# Design review: an antibody Fv against a GYD domain-containing protein

The target is a GYD domain-containing protein from a Rhodospirillaceae bacterium.

Target sequence (residues cited without a prefix): MPLFMTEAKFTEETLGLMTTRPSDRPDAVAKVIEAHGGKLQNFYWVFGDTDVVFTYEARNNETALAILMALSNGDAVAFHKTRVLISNKEAMAAMRRAGRVKTGYTWPRREWEGWIDEGGEG

Starting Fv (heavy chain H: and light chain L:, each numbered sequentially): VH: QVQLVQSGAEVKKPGSSVKVSCKASGGSLYFHYVSWVRQAPGQGLEWMGGIFAFLGLDNYAQKFQGRVTITADESTSTAYMELSSLRSEDTAVYYCARTNSSVGGFLPIWGQGTMVTVSS VL: DIQMTQSPSTLSASVGDRVTITCRASRDISNKLAWYQQKPGKAPKLLIYLASNLHSGVPSRFSGSGSGTEFTLTISSLQPDDFATYYCQQKSPGYIFTFGGGTKVEIK

The predicted pose of the binder on its target:
């Protein structure tokens, strides 16, 4: 399953309400994700321009978007941003593919073309 | 196009309790703060409390602390307000209202109101 | 708790008049104030949010101004539909709301 990472900032009202009693955010977020067939992996509170970061599996982009719409369509979240996470193994496969495809592109100020494998099994 | 539909008018005796329901149609309450506001005849609006079900958190105006219980049922998109130990001064119209972040967390969506009359 | 004081409590005006309603907060609330209109037997209707933003579908003759502790709702040219009671409302962090006492706008 594809893996996603979402960072979110709670609204001022939501944070204020949370100071009255602890609120278990991982379990609540997991419930929403699981209702869409996904799985919450990690959840952390963070310092910075957002309050929380969490990673989760979702079947595809449409499912991840549905989860985000459900979480952001209410009043708890002021804003959020989401990234698709690419494993190092997947990145290495992409690197090998990029090195094999001959595009005619020449890197600026590239003087060592004999050093770089052109990936030429095409 | 969310609508809030409240339960019907009630006549109650002093010392009893009343539970008013507020059902959302065309949307859900789970991810929103649902507020309860009352208005005695000829009087102003008075905030009582509310609930944010996604957060698992409810809160109350100090005047009502201990007499009001606010709950929500996600499966039916319904919020409830229960006021106990009723007195004649609790005679009022009780409104539910839902916040929306698009209007700064204020109250754009209101139920039609529920008249509760407390008399001997 | 934050107290909201609304004035006047009752206002008599004629169609076409400029109407001004004032709301004072007991503490600085920044711009965290809304205005509502209520007609007899009806639920309140949101007019202005965050002190000065006009809610969708509200006529442009309504405007709001102010910040901190002093806020004003203005109706530039009163219409027959505007005879109603008006309430201000503050919000504090954590969903703590307080309404003003209301201003009834009546036909002179």
């Amino acid at each position: 399953m594809p893996l996603f990472m979402t960072e979110a900032k709670f609204t001022e009202e939501t944070l204020g309400l949370m100071t009255t009693r602890p609120s278990d955010r991982p379990d609540a977020v997991a419930k929403v994700i699981e209702a869409h067939g996904g799985k919450l992996q990690n959840f952390y509170w963070v310092f910075g321009d957002t309050d929380v970061v969490f990673t989760y599996e979702a079947r595809n982009n449409e499912t991840a978007l549905a989860i985000l719409m459900a979480l952001s369509n209410g009043d708890a979240v002021a804003f959020h941003k989401t990234r698709v996470l690419i494993s190092n193994k997947e990145a290495m496969a992409a690197m090998r593919r990029a090195g094999r495809v001959k595009t005619g592109y020449t890197w600026p100020r590239r003087e060592w073309e004999g050093w770089i494998d052109e990936g030429g099994e095409g | 196009q969310v609508q809030l539909v409240q339960s019907g008018a009630e006549v109650k005796k002093p010392g009893s309790s009343v539970k008013v329901s507020c059902k959302a149609s065309g949307g859900s309450l789970y991810f929103h703060y649902v507020s309860w506001v009352r208005q005695a005849p000829g009087q102003g609006l008075e905030w009582m409390g509310g609930i944010f079900a996604f957060l698992g958190l409810d809160n109350y105006a100090q005047k009502f602390q201990g007499r009001v219980t606010i709950t929500a049922d996600e499966s039916t998109s319904t919020a409830y307000m229960e006021l106990s130990s009723l007195r004649s001064e609790d005679t009022a119209v009780y409104y539910c209202a839902r916040t929306n972040s698009s209007v700064g967390g204020f109250l754009p969506i209101w139920g039609q109101g529920t008249m509760v009359t407390v008399s001997s | 708790d934050i107290q909201m004081t609304q004035s006047p409590s009752t206002l008599s005006a004629s169609v076409g008049d400029r109407v001004t309603i004032t709301c004072r907060a007991s503490r600085d609330i920044s711009n965290k104030l809304a205005w509502y209109q209520q007609k007899p037997g009806k639920a309140p209707k949101l007019l202005i949010y965050l002190a000065s933003n006009l809610h969708s579908g509200v006529p442009s003759r309504f405007s709001g101004s102010g910040s901190g502790t002093e806020f004003t709702l203005t109706i530039s040219s009163l219409q027959p539909d505007d005879f109603a009671t008006y309430y201000c409302q503050q919000k504090s962090p954590g969903y703590i709301f307080t309404f003003g006492g209301g201003t009834k706008v009546e036909i002179k």

All structures and binding effects here are computed rather than measured, and they may be mistaken.

1. The first mutant changes H:phenylalanine 54 to isoleucine in CDR-H2. The ring rests against the target's Ala28, Leu71 and Ala76, while the backbone hydrogen-bonds to Arg25. The mutant is predicted to bind worse than the starting design, which remains the current lead. Isoleucine keeps the backbone bond but loses all three packing contacts, probably because it is too short to span this hydrophobic patch.

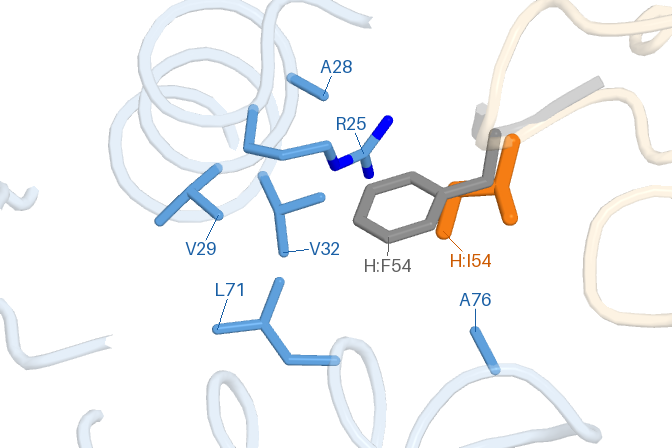
H:phenylalanine 54 to isoleucine near Arg25, Ala28, Leu71 and Ala76, with the old side chain gray, the new one orange and target residues blue. These views use one predicted model apiece and draw its polar contacts as dashes; the discussion ignores those that don't recur across predictions.

2. Changing H:tyrosine 33 to arginine replaces a CDR-H1 residue that only grazes Asp75. This comes out behind in the prediction and is dropped. H:Arg33 makes a backbone hydrogen bond to Asp75 but no salt bridge, and H:Ser101 loses a hydrogen bond and its packing there. That disturbance may outweigh the new bonds formed nearby.

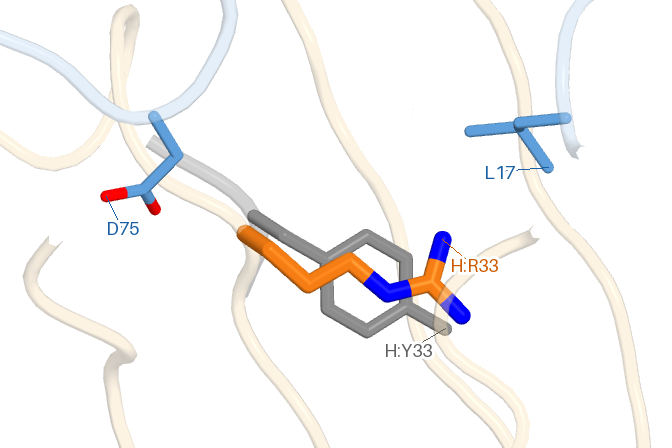
H:tyrosine 33 to arginine, with Leu17 and Asp75.

3. In CDR-H3, H:serine 101 to lysine alters a residue that lies against Asp75 and hydrogen-bonds to it through both backbone and side chain. The mutant is predicted to bind more tightly and becomes the current lead. Lysine keeps the backbone bond, packs against Gly74 and Asp75, and hydrogen-bonds to the backbone of Ser72, Gly74 and Val77. Its long, positively charged side chain probably suits the carbonyl oxygens exposed where a target helix ends.

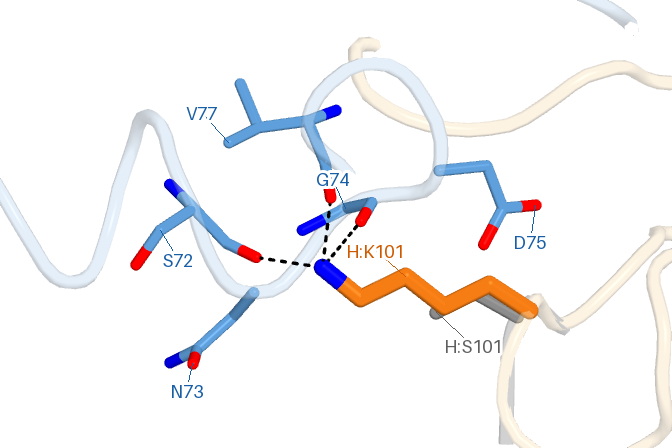
H:serine 101 to lysine, with Ser72, Gly74, Asp75 and Val77.

4. H:asparagine 100 to serine shortens a side chain in marginal contact with Asp75. Predicted binding is about the same, so the current lead keeps asparagine. Serine is just as peripheral, suggesting that neither side chain contributes much.

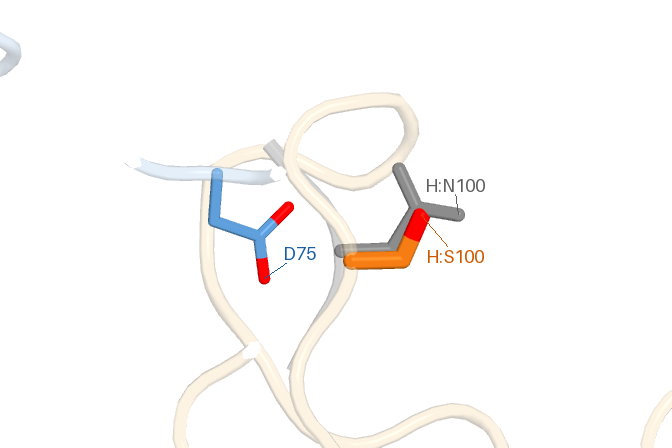
H:asparagine 100 to serine, beside Asp75.

5. H:phenylalanine 54 to leucine replaces the ring that meets Ala28, Leu71 and Ala76. The mutation is expected to hurt and is not kept. Like isoleucine, leucine retains only the backbone bond to Arg25, and H:Phe31 again loses contact with Val32. Hydrophobicity alone seems insufficient without the ring's reach and broad face.

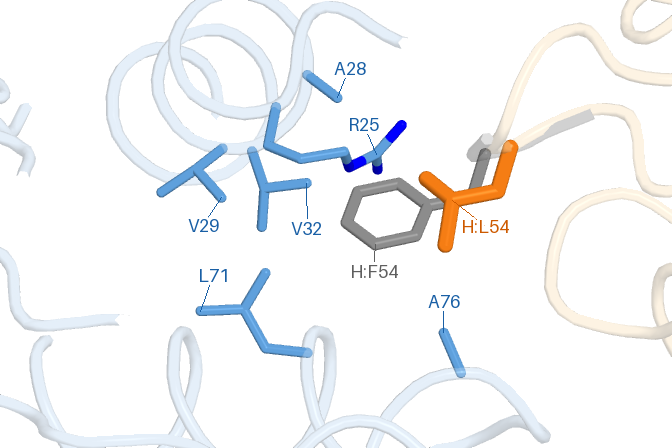
H:phenylalanine 54 to leucine, with Arg25, Ala28, Val32, Leu71 and Ala76.

6. This mutant combines H:phenylalanine 31 to tyrosine, H:histidine 32 to tyrosine and H:aspartate 58 to glutamate. H:Phe31 contacts Val32 and Ala70, and H:His32 lies against Gly74 and Asp75, hydrogen-bonding to the latter. H:Asp58 holds Arg21 by a salt bridge and a backbone hydrogen bond. The combination is inferior by the score, and all three are discarded. H:Tyr31 trades its hydrophobic partners for Asn73, H:Tyr32 loses the bond to Asp75, and H:Glu58 keeps only the salt bridge. Any of these losses could be responsible.

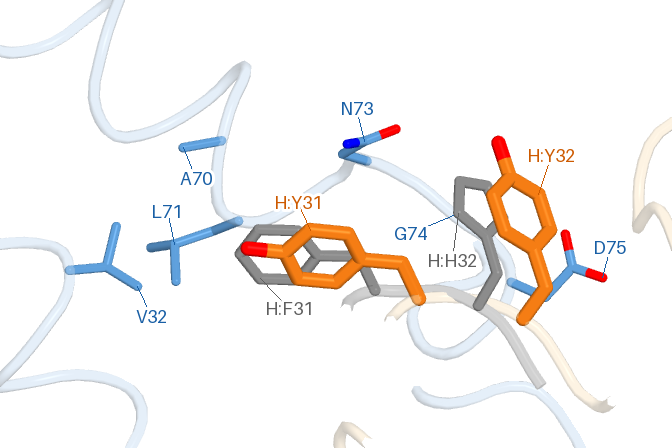
H:phenylalanine 31 to tyrosine and H:histidine 32 to tyrosine, with Val32, Ala70, Asn73, Gly74 and Asp75.

7. In CDR-L3, L:proline 93 to alanine removes a ring that leans on Glu12. The prediction is essentially unchanged, and proline stays. Alanine only brushes Glu12, Glu13 and Gly16, so the proline contact appears dispensable.

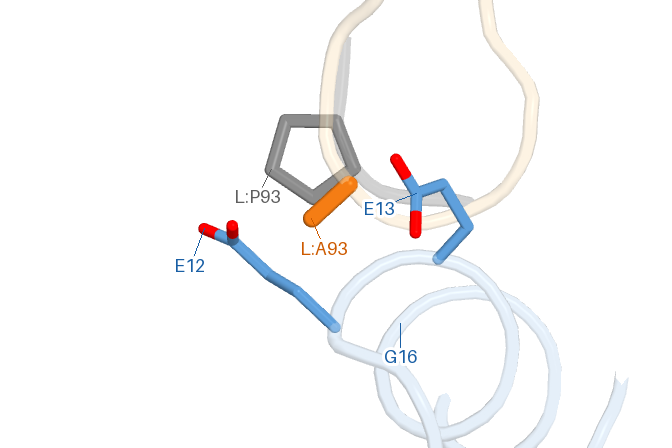
L:proline 93 to alanine, with Glu12, Glu13 and Gly16.

8. H:leucine 55 to isoleucine reshapes a CDR-H2 residue that touches Thr14 and makes a backbone hydrogen bond to Ser23. The mutant comes out ahead in the prediction and is now the current lead. Isoleucine keeps both contacts and adds packing against Met18 and a backbone bond to Arg25, while H:Phe52 gains contact with Leu17. Branching closer to the backbone may seat the loop more snugly.

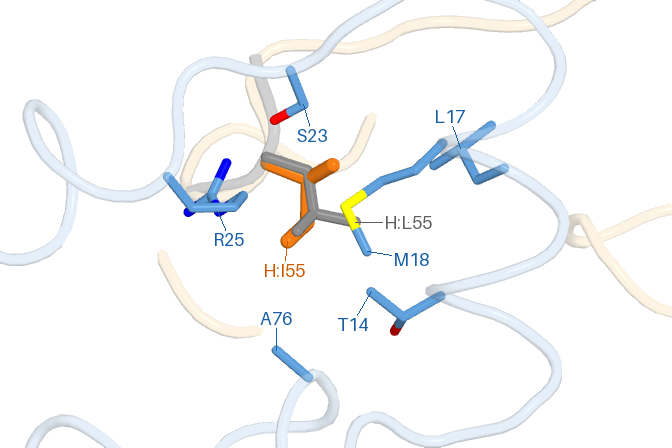
H:leucine 55 to isoleucine, with Thr14, Leu17, Met18, Ser23 and Arg25.

9. L:proline 93 to lysine introduces a charge where proline, in the current lead, only skims Glu12, Glu13 and Gly16. The two designs are about level by the score, so the mutation is not adopted. Lysine does pack against Glu12 and form a salt bridge with it. The cost of desolvating and ordering a flexible side chain may cancel that gain.

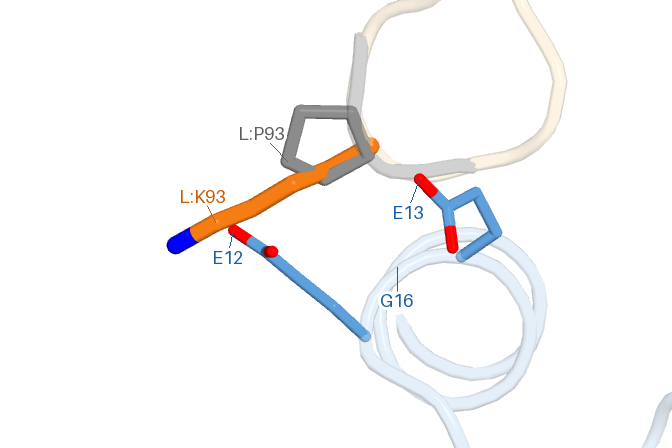
L:proline 93 to lysine, with Glu12, Glu13 and Gly16.

10. Three mutations come together: H:glycine 56 to tyrosine, H:glycine 105 to leucine and L:tyrosine 95 to phenylalanine. Neither glycine has a consistent target contact, while L:Tyr95 lies against Glu13 and Leu17. The mutant is predicted to bind better, and all three enter the current lead. H:Tyr56 hydrogen-bonds to Asp27 and Lys31 and packs against Asp27 and Ala28. H:Leu105 meets Thr11, Glu13 and Asp75, and L:Phe95 keeps the old ring's contacts, although H:Lys101 loses its packing against Gly74 and Asp75. Covering more target surface is a plausible reason, but this mutant cannot apportion the credit.

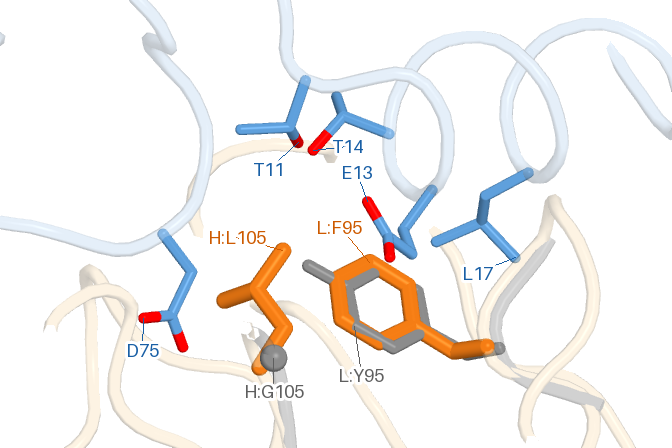
L:tyrosine 95 to phenylalanine and H:glycine 105 to leucine, with Thr11, Glu13, Leu17 and Asp75.

11. H:tyrosine 56 to phenylalanine removes the hydroxyl from a residue that bonds to Asp27 and Lys31 and rests on Asp27 and Ala28. This mutant is predicted to bind more weakly, so tyrosine stays. Only the Ala28 contact survives, which suggests that the hydroxyl's hydrogen bonds matter and help position the ring.

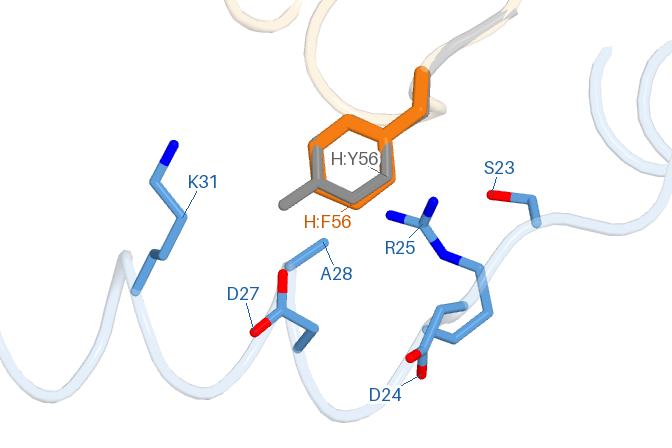
H:tyrosine 56 to phenylalanine, with Asp27, Ala28 and Lys31.

12. H:asparagine 59 to aspartate puts a negative charge on a CDR-H2 residue that sits against Leu17. The mutant comes out far behind in the prediction and is set aside. Aspartate has no lasting contact with the target. Despite some new packing nearby, H:Ile55 loses its bond to Arg25, H:Tyr56 its packing against Asp27, and H:Leu57 its contact with Met18. A charge beside hydrophobic Leu17 is probably costly and may shift the whole loop.

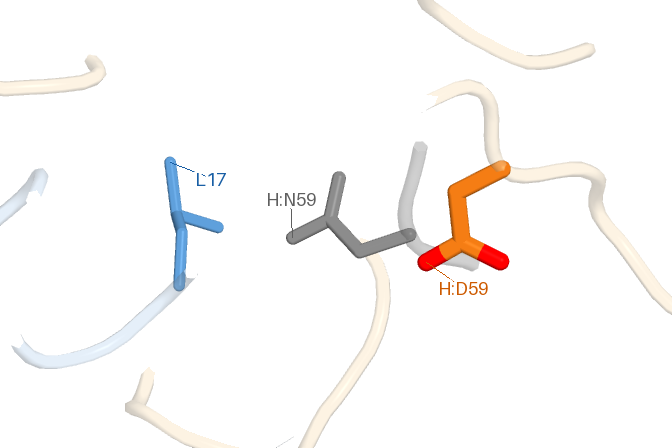
H:asparagine 59 to aspartate, beside Leu17.

13. L:phenylalanine 95 to tyrosine restores the starting residue where the ring contacts Glu13 and Leu17. It is expected neither to help nor to hurt, and the current lead keeps phenylalanine. Tyrosine adds packing and a hydrogen bond to Thr14, perhaps offset by H:Phe52 losing Leu17. Since either ring serves, the gain in mutant 10 likely comes from one or both glycine replacements.

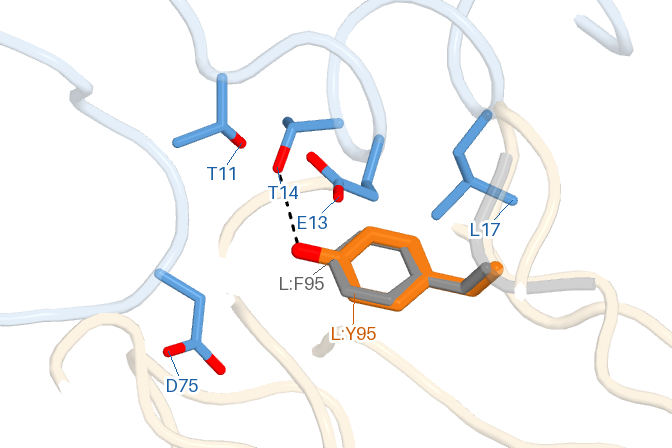
L:phenylalanine 95 to tyrosine, with Glu13, Thr14 and Leu17.

14. H:phenylalanine 31 to leucine shrinks a CDR-H1 residue that packs against Val32 and Ala70 and shares a backbone-to-backbone hydrogen bond with Asp75. The mutant is far inferior by the score, and phenylalanine stays. Leucine keeps Ala70 and the backbone bond but loses Val32, which H:Phe54 now touches. The ring probably fills this site more completely, though the contact changes alone do not explain so large a drop.

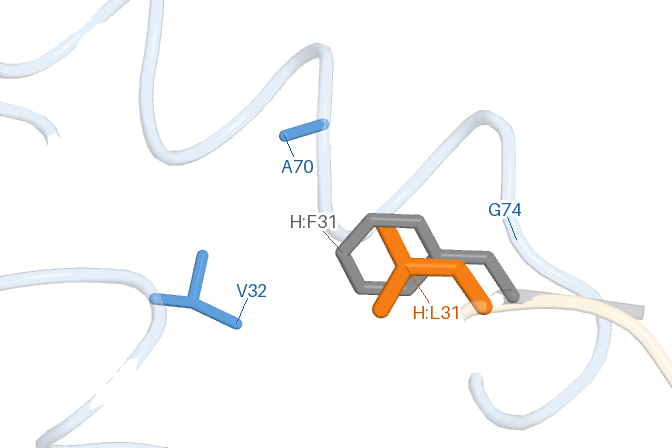
H:phenylalanine 31 to leucine, with Val32, Ala70 and Gly74.

The best design overall is mutant 10, which is predicted to bind far better than the starting Fv and has a confidently modelled interface. Its new residues are H:Ile55, H:Tyr56, H:Lys101, H:Leu105 and L:Phe95.

Final sequence: VH: QVQLVQSGAEVKKPGSSVKVSCKASGGSLYFHYVSWVRQAPGQGLEWMGGIFAFIYLDNYAQKFQGRVTITADESTSTAYMELSSLRSEDTAVYYCARTNKSVGLFLPIWGQGTMVTVSS VL: DIQMTQSPSTLSASVGDRVTITCRASRDISNKLAWYQQKPGKAPKLLIYLASNLHSGVPSRFSGSGSGTEFTLTISSLQPDDFATYYCQQKSPGFIFTFGGGTKVEIK

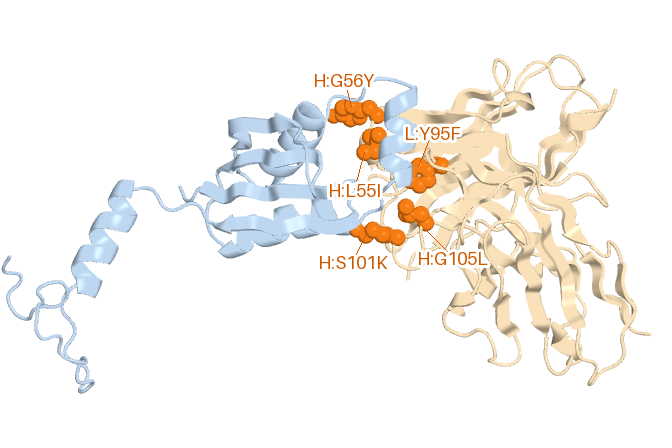
The final complex, with the target pale blue, the binder pale orange and the side chains that differ from the start as orange spheres.

For this target, the predictions favor two aromatic side chains on its hydrophobic surface: H:Phe31 against Val32 and Ala70, and H:Phe54 against Ala28, Leu71 and Ala76. Around the Asp75 loop they favor hydrogen-bond donors, with H:Lys101 reaching the target backbone and H:His32 and H:Thr99 bonding to Asp75, although neither of the latter two is tested alone. CDR-H2 does best with beta-branched H:Ile55, hydroxyl-bearing H:Tyr56 and neutral H:Asn59. H:Leu105 adds packing, but its separate value is unknown, as is that of the salt bridges from H:Asp58 to Arg21, L:Lys32 to Glu12 and L:Lys91 to Glu13.

Positions H:100, L:93 and L:95 tolerate the substitutions tried, and extra polar contacts at the two light-chain sites bring no predicted gain. The predictions argue most strongly against aspartate at H:59 and leucine at H:31, and also against smaller aliphatic side chains at H:54, arginine at H:33 and loss of the hydroxyl at H:56.